A nanobody against a DUF4440 domain protein

The surface covered on this DUF4440 domain-containing protein from Nocardioides is a stretch of β-sheet, bordered by a helix and a proline-containing loop.

Target sequence: MGDDVAAMDALFAPGPATVRGDPSGLVVGHQQIHDFRVGRGGAPPRRVVDVHVQRLGPDAAVVVAVTARLQGGQGLQTQVWRRSDVHPGPAGWAVVAAHVS

Starting nanobody: QVQLQESGGGLVQAGGSLRLSCATSTHLNRLYTMAWFRQAPGKEREFVAVLRLALDDTDYANSVKNRFTISRDNAKNTVYLQMNSLKPEDTAVYYCAAMPALVSRVKPEYVDNWGQGTQVTVSS

Predicted complex (target, then binder):
């Protein structure tokens, strides 16, 4: 399991309100998140090794993911997921906000 | 890395029922999203049902909604697909699939591990 710009684009909700932050700054908008990833050449290799989820009703959840880097060390991501009928593909869940550390 | 083995397929008349089982080599926990796909001859594998363990959420392809139910038994490390009101167009090889916990889309390209498949044939 590695990184893939196309897979990460599919993870995030389309539209201008989607946000992603990390220690280097905040990126606002799905297109802007895509452009950030392309300019960086993708994301560092990571594997999800644990997840913690708090549902906020039937259509939303807060997810905290613990990741392991290929070269060692851990990261944390906090994500807000929403169910959406407009998200392409089956089971329309997508990330509307993420903070990556 | 997780190994998956389907069973429970067979020949059934239209209107009948079958329950497929998918035995897993490891505990079903929140790090997995489990799904069933199917493939009819000459067609691509298509999504049938998904169980997102992290979100405690299930969903179905429109063609099987209200007829099929995905479920699990964690004590037996097994995922099930209960198929009711079967139709000839449900004829296919059914595959159990495991993918990462955090997938927004359920597509064959995101699957980490496939089972061997079990044939379901629905006769008219």
């Amino acid at each position: 399991m590695g990184d893939d710009v196309a897979a990460m684009d599919a993870l995030f909700a389309p539209g201008p309100a989607t946000v992603r932050g990390d220690p280097s700054g905040l990126v606002v908008g799905h297109q802007q998140i895509h452009d950030f990833r392309v300019g960086r050449g993708g994301a560092p290799p990571r594997r999800v090794v644990d997840v913690h989820v708090q549902r906020l009703g039937p259509d939303a959840a807060v997810v905290v993911a613990v990741t392991a880097r290929l070269q060692g060390g851990q990261g944390l991501q906090t994500q807000v997921w929403r169910r959406s009928d407009v998200h392409p593909g089956p089971a329309g869940w997508a990330v509307v906000a993420a903070h990556v550390s | 890395q997780v190994q998956l083995q389907e069973s429970g397929g067979g020949l059934v008349q239209a209107g009948g029922s079958l329950r497929l089982s998918c035995a897993t080599s490891t505990h079903l926990n929140r790090l997995y999203t489990m799904a069933w796909f199917r493939q009819a001859p000459g067609k691509e594998r298509e999504f049938v049902a998904v169980l997102r363990l992290a979100l405690d959420d299930t969903d179905y392809a429109n063609s099987v909604k209200n007829r099929f139910t995905i479920s699990r038994d964690n004590a037996k490390n097994t995922v099930y697909l209960q198929m009711n009101s079967l139709k000839p167009e449900d004829t296919a090889v059914y595959y159990c699939a495991a993918m990462p916990a955090l997938v927004s889309r359920v597509k064959p390209e995101y699957v980490d591990n496939w089972g061997q498949g079990t044939q379901v044939t629905v006769s008219s």

Numbering runs sequentially along each chain and follows no antibody scheme. At the outset, the binder's CDR1 meets target V49, D50 and V51. CDR2 reaches target R55, R83, A91 and W93, while CDR3 lies against target V63, W81 and the helix around L11. Every structure and binding effect described here is computed, not measured. Each design adds substitutions to the template, the best binder so far, and is compared with it.

1. With L31→H/D112→W, predicted binding falls. In CDR1, L31 rests on target V49, D50 and V51, while D112 in CDR3 has no steady contact. The variant has no reliable pose. A polar imidazole may suit the valines less well than leucine does, but the tryptophan could also be responsible. The starting design remains the template.

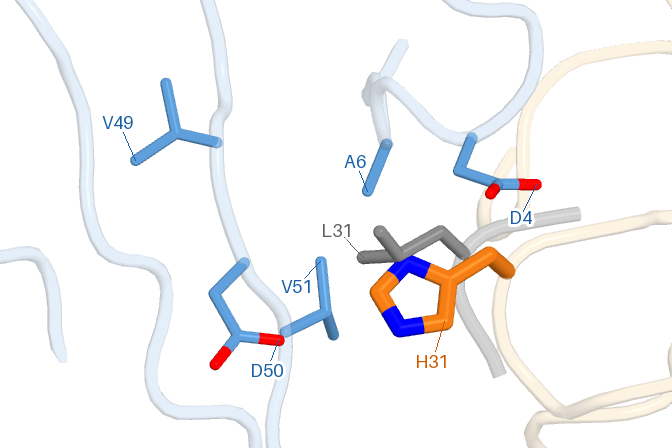
L31→H near target V49, D50 and V51, with the old side chain gray, the new one orange and target residues blue. Throughout, dashed lines are the polar contacts of just the one model drawn; only those that persist from model to model count as bonds in the text.

2. Given S104→R/R105→G/V106→I in CDR3, the binder is expected to be a looser partner. S104 originally hydrogen-bonds to the target's A10 backbone and touches its L11 and W81. R105 contacts target A10, H87 and P88, and V106 grazes the target loop. The variant cannot be placed with confidence and is set aside. A long, charged side chain at 104 may fit poorly beside leucine and tryptophan.

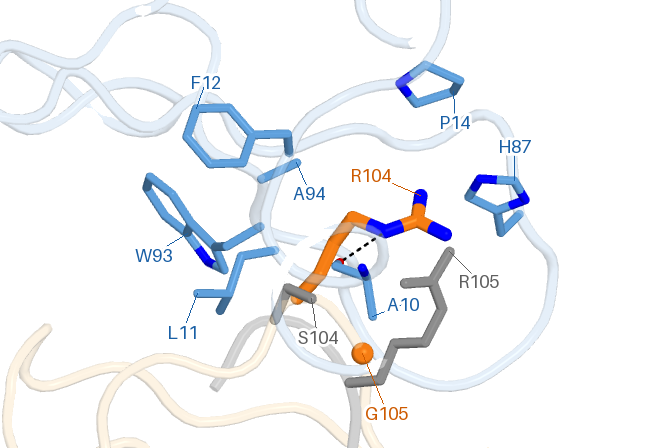
S104→R/R105→G with target A10, L11, H87 and W93.

3. For L55→V/S104→L/R105→A, the modelled interface is likely better than the template's. L104 gives up serine's hydrogen bond but adds target W93 and A94 to its contacts with L11 and W81. In CDR2, V55 keeps a backbone hydrogen bond to target R55 and also reaches target W81. A105 sheds the arginine's contacts. Fuller nonpolar packing plausibly outweighs these losses, though no substitution is tested alone. All three enter the template.

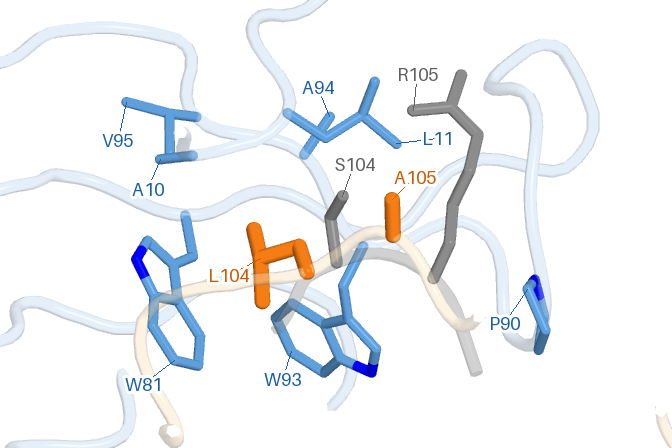
S104→L/R105→A with target A10, L11, W81 and W93.

4. Make D59→I/A101→W, and predicted binding drops sharply. D59 in CDR2 lies against target P90 and A91 and hydrogen-bonds to the latter's backbone, which an isoleucine side chain cannot do. A101 in CDR3 only brushes target W81, and an indole may be too large there. No dependable pose emerges to separate these explanations, and the template stands.

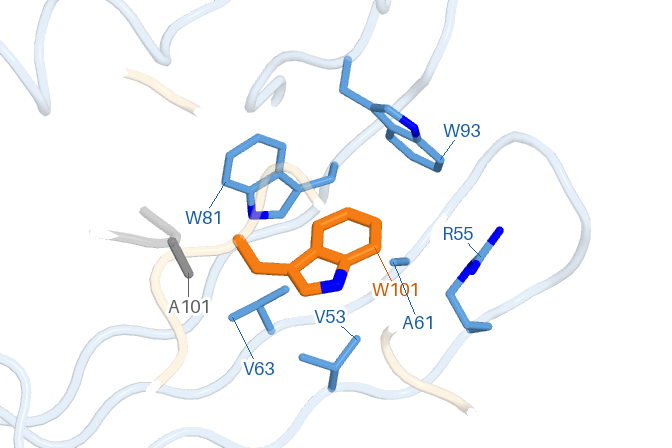
A101→W with target V53, V63, W81 and W93.

5. After R52→K/A54→S in CDR2, computed binding declines. R52 hydrogen-bonds to the target's P90 backbone and leans on its W93, whereas K52, in a shifted pose, sits near the like charge of target R55. S54 loses alanine's contact with target W81 and scarcely meets V53. Binder D57 and D59 gain salt bridges, apparently too little to offset the repulsion and the loss of binder V55's hydrogen bond and tryptophan contacts. Neither substitution is kept.

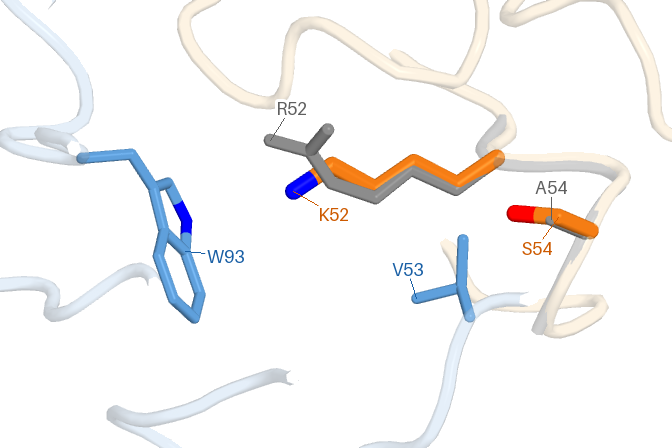
R52→K/A54→S near target V53 and W93, with the old binder laid onto the new pose.

6. With L102→Q in CDR3, the target is predicted to find a tighter partner. Leucine contacts target A65 and W81, while glutamine lies on target V48 and V51 as the pose shifts. Binder D57 gains a salt bridge to target R55, and binder V55 trades its backbone hydrogen bond for contact with target V53. The amide has no evident hydrogen-bond partner, so the benefit may come from reseating the binder. Q102 is carried forward.

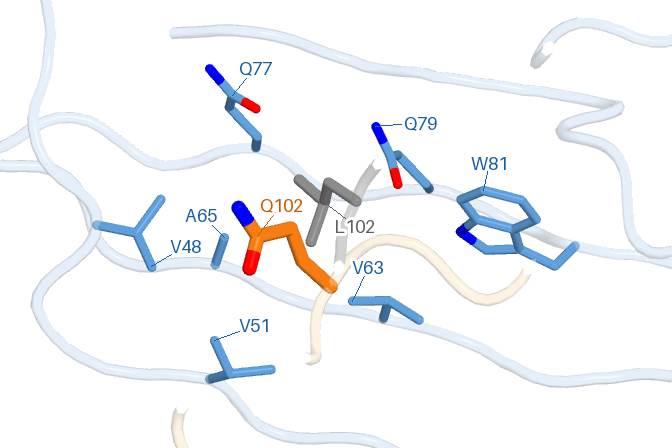
L102→Q with target V48, V51, A65 and W81.

7. The interface computed for A101→S/K107→W, both in CDR3, is likely worse than the template's. A101 touches target V51, but serine holds no steady contact. K107 lies on target A91, whereas W107, in a different pose, settles among target V53, R55, A61, W81 and W93. The indole may compete for a patch that other binder residues already serve. The template is unchanged.

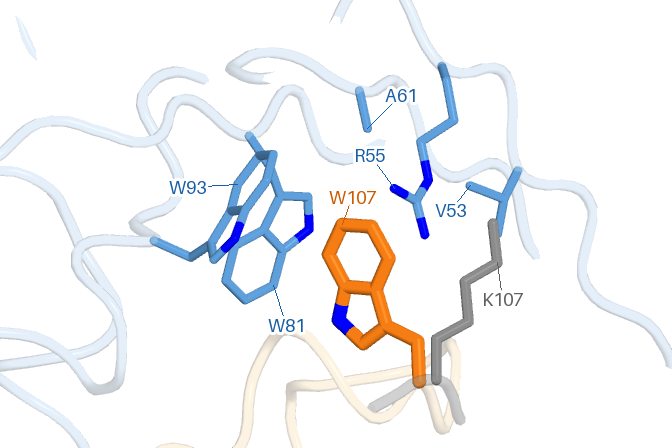
K107→W with target V53, R55, W81 and W93, the old binder laid onto the new pose.

8. Introduce D59→E/P100→N, and predicted binding rises. E59 preserves aspartate's salt bridge to target R83 and its contact with P90. In CDR3, N100 reaches target V48, where proline has no lasting contact. Nearby, binder Q102 now lies on target V63 and A65 and hydrogen-bonds to Q77. A longer acid or a more flexible loop could permit this adjustment. Both substitutions join the template.

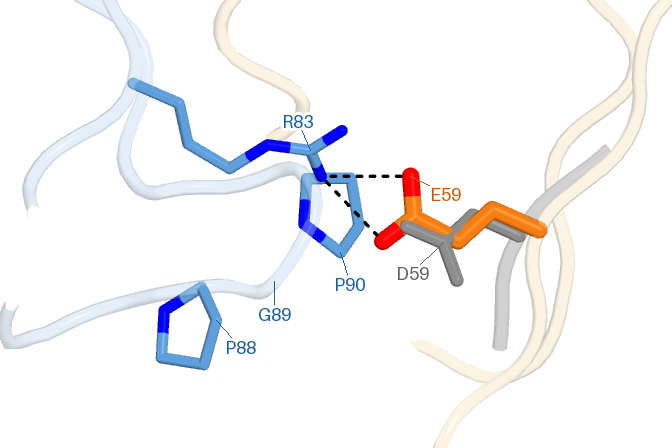
D59→E with target R83, G89 and P90.

9. With R30→A/V106→F, modelled binding moves steeply downward. R30 in CDR1 forms a salt bridge to target D50 and a hydrogen bond to the V51 backbone, and alanine retains neither. V106 packs against target P90 and shares a backbone hydrogen bond with it, while F106 touches A91 instead. Anchors are lost on both sides of the site, and either loss could matter. The pair is discarded.

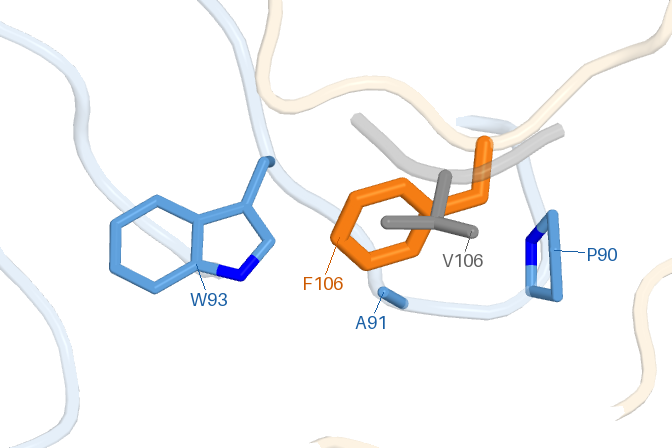
V106→F with target P90, A91 and W93.

10. Carrying V55→F, the binder is expected to be about as tight a partner as before. Valine touches target V53, and phenylalanine keeps that contact while extending to target R55. This CDR2 position seems to have room for a ring but little use for the added surface. The template keeps valine.

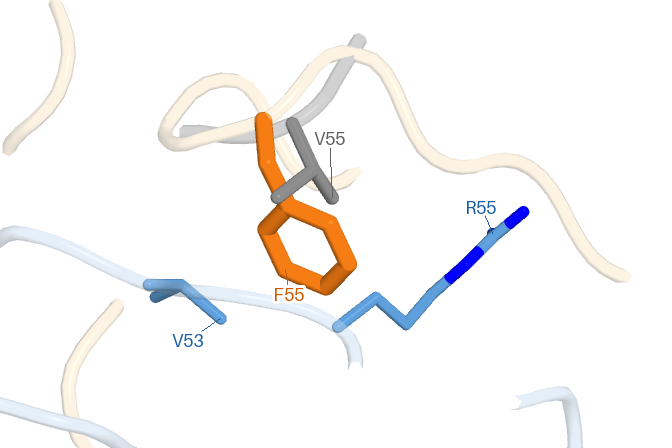
V55→F with target V53 and R55.

11. For L31→I/A105→P/E109→Q, the predicted interface is likely far worse than the template's. L31 covers target V49, D50 and V51, A105 touches target W93, and E109 in CDR3 has no steady partner. The variant's placement is uncertain. Isoleucine branches closer to the backbone than leucine, and proline restricts the loop and removes a backbone NH, so either might disturb the fit. None is retained.

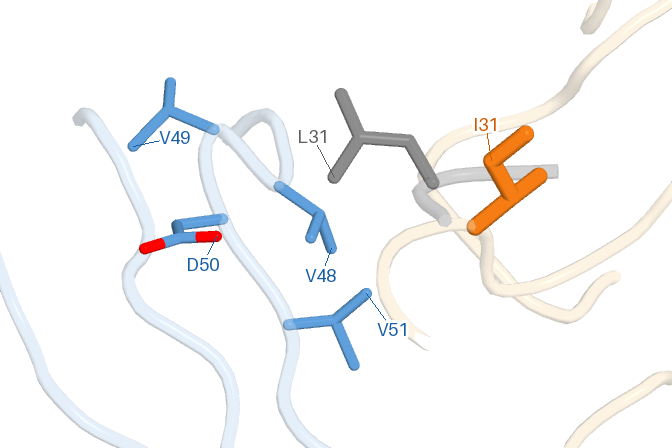
L31→I with target V48, V49, D50 and V51.

12. Apply V55→N/Y110→N, and computed binding goes up. N55 touches target V53 as valine does. In CDR3, Y110 hydrogen-bonds to the target's A7 backbone and rests on its L11, which N110 only grazes. Elsewhere, binder R30 gains a hydrogen bond to target H52, binder L31 reaches target V48, and binder E59 meets target G89. The local contacts do not explain the gain, but releasing the helix may let the binder settle better on the sheet. This becomes the template.

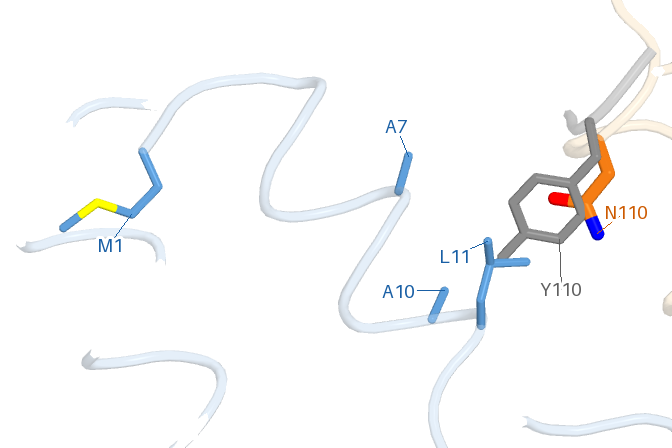
Y110→N with target A7, A10 and L11.

13. After V103→Y/K107→Y in CDR3, predicted binding falls a long way. V103 touches target L11, and tyrosine extends to M8 and W81. Y107 exchanges lysine's contact with target A91 for A10, G89, P90 and a hydrogen bond to the P88 backbone. Meanwhile, binder R30 loses target H52, binder A54 loses target V53, and binder E59 loses target G89. The rings may win their contacts by displacing the other loops. Neither is adopted.

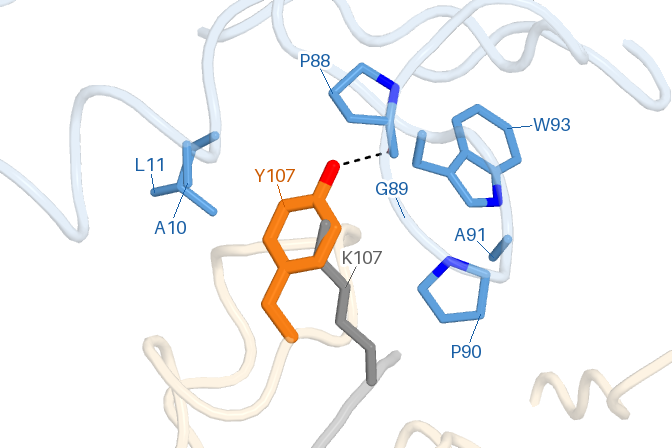
K107→Y with target A10, P88, G89 and P90.

14. With N55→K/N100→Q/K107→D, the target is expected to find a much looser partner. In the template, N55 meets target V53, N100 skims target V48, and K107 lies on target A91. The variant yields no trustworthy pose. Lysine at 55 could be repelled by target R55, though the charge reversal at 107 and the longer amide at 100 may contribute. The template stays.

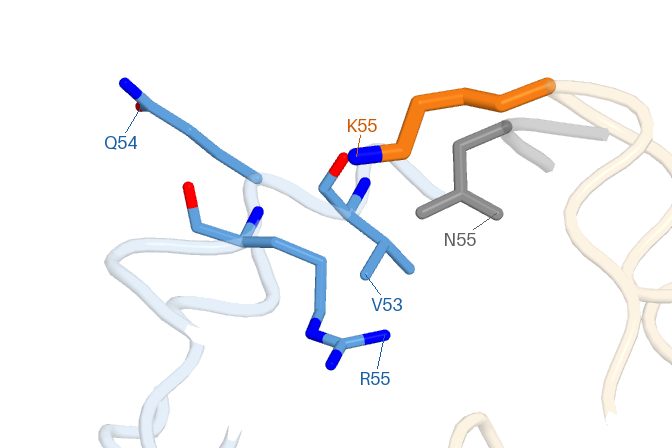
N55→K near target V53 and R55, with the variant laid onto the template's pose.

15. The modelled interface for N55→L/L104→R is likely much worse than the template's, and the variant has no well-defined pose. Leucine at 55, beside target V53, restores the starting residue. L104 sits among target V53, V63, W81 and W93, where arginine would bring a charge into a nonpolar cluster. That is the more plausible cause, and the template is retained.

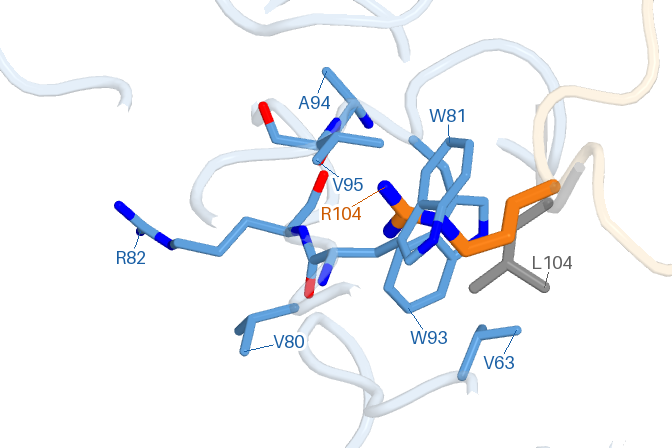
L104→R near target V63, W81 and W93, with the variant laid onto the template's pose.

16. Substitute N55→V/L104→E, and predicted binding drops heavily, again without a reliable pose. Valine at 55 contacts target V53 in earlier templates, so suspicion falls on the glutamate. Together with the arginine variants, this suggests that the cluster around target W81 and W93 resists burying either charge. The template keeps N55 and L104.

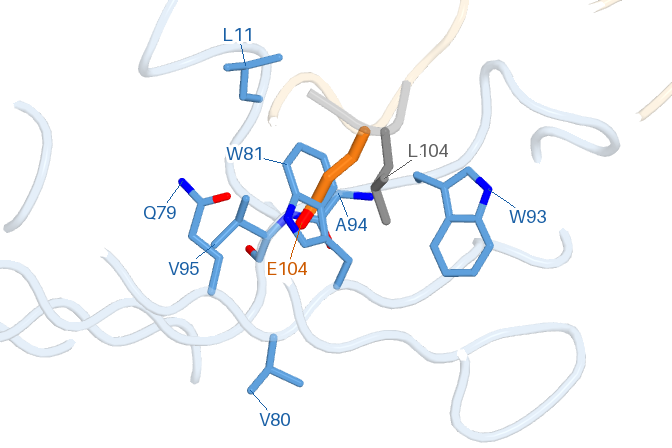
L104→E near target L11, W81 and W93, with the variant laid onto the template's pose.

17. With R30→Y/E59→Y/Q102→K, computed binding moves far downward. R30 and E59 form salt bridges to target D50 and R83, respectively, which tyrosines cannot replace. Q102 hydrogen-bonds to target Q77 and lies on V63, A65 and Q79, where lysine would add a charge. No convincing pose remains to show which change matters most, and none is kept.

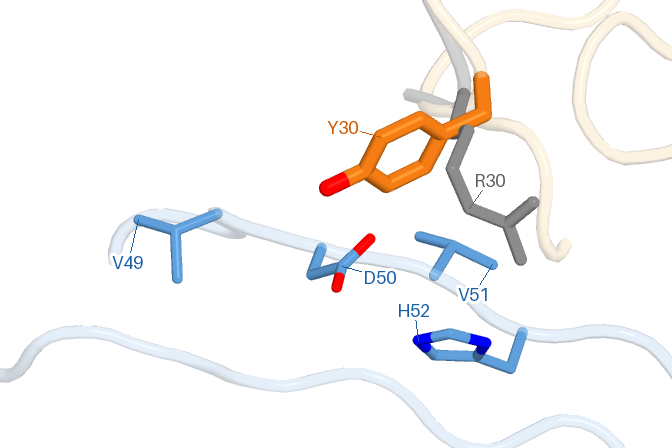
R30→Y near target D50, V51 and H52, with the variant laid onto the template's pose.

The best binder overall is design 12, which differs from the start by L55→N/D59→E/P100→N/L102→Q/S104→L/R105→A/Y110→N. Its interface is modelled with confidence, and it is predicted to bind far better than the starting nanobody.

Final sequence: QVQLQESGGGLVQAGGSLRLSCATSTHLNRLYTMAWFRQAPGKEREFVAVLRLANDDTEYANSVKNRFTISRDNAKNTVYLQMNSLKPEDTAVYYCAAMNAQVLAVKPENVDNWGQGTQVTVSS

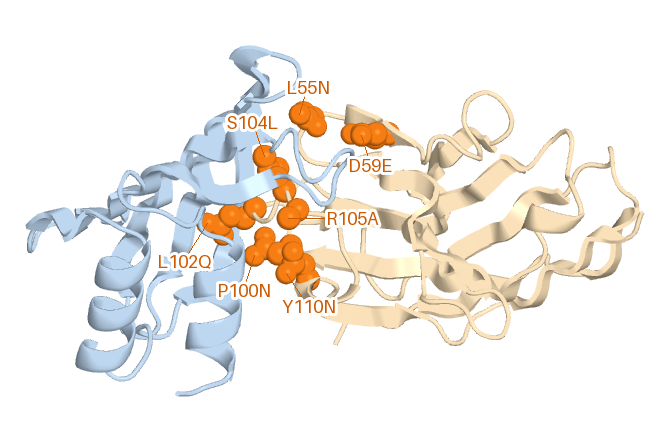
The final complex, with the target pale blue, the binder pale orange and side chains that differ from the start as orange spheres.

The predictions favor a nonpolar center ringed by polar anchors. Leucine at binder position 104 fits against target V53, V63, W81 and W93, with compact A101, V103 and A105 around it in CDR3. Glutamine at 102 lies across the sheet and hydrogen-bonds to target Q77. At the rim, binder R30 pairs with target D50, and binder D57 and E59 pair with target R55 and R83. Binder L31 covers target V48 to D50, and binder V106 holds target P90 through packing and a backbone hydrogen bond. Position 55 accepts several uncharged side chains, and a tyrosine at 110 appears dispensable.

The same predictions argue against a charge at 104, lysine near target R55, loss of the salt bridges, and bulky aromatics at 101, 103, 106 or 107. These cautions come from substitutions made in groups, so each is an inference, but added local contact is repeatedly no guarantee of a better predicted fit.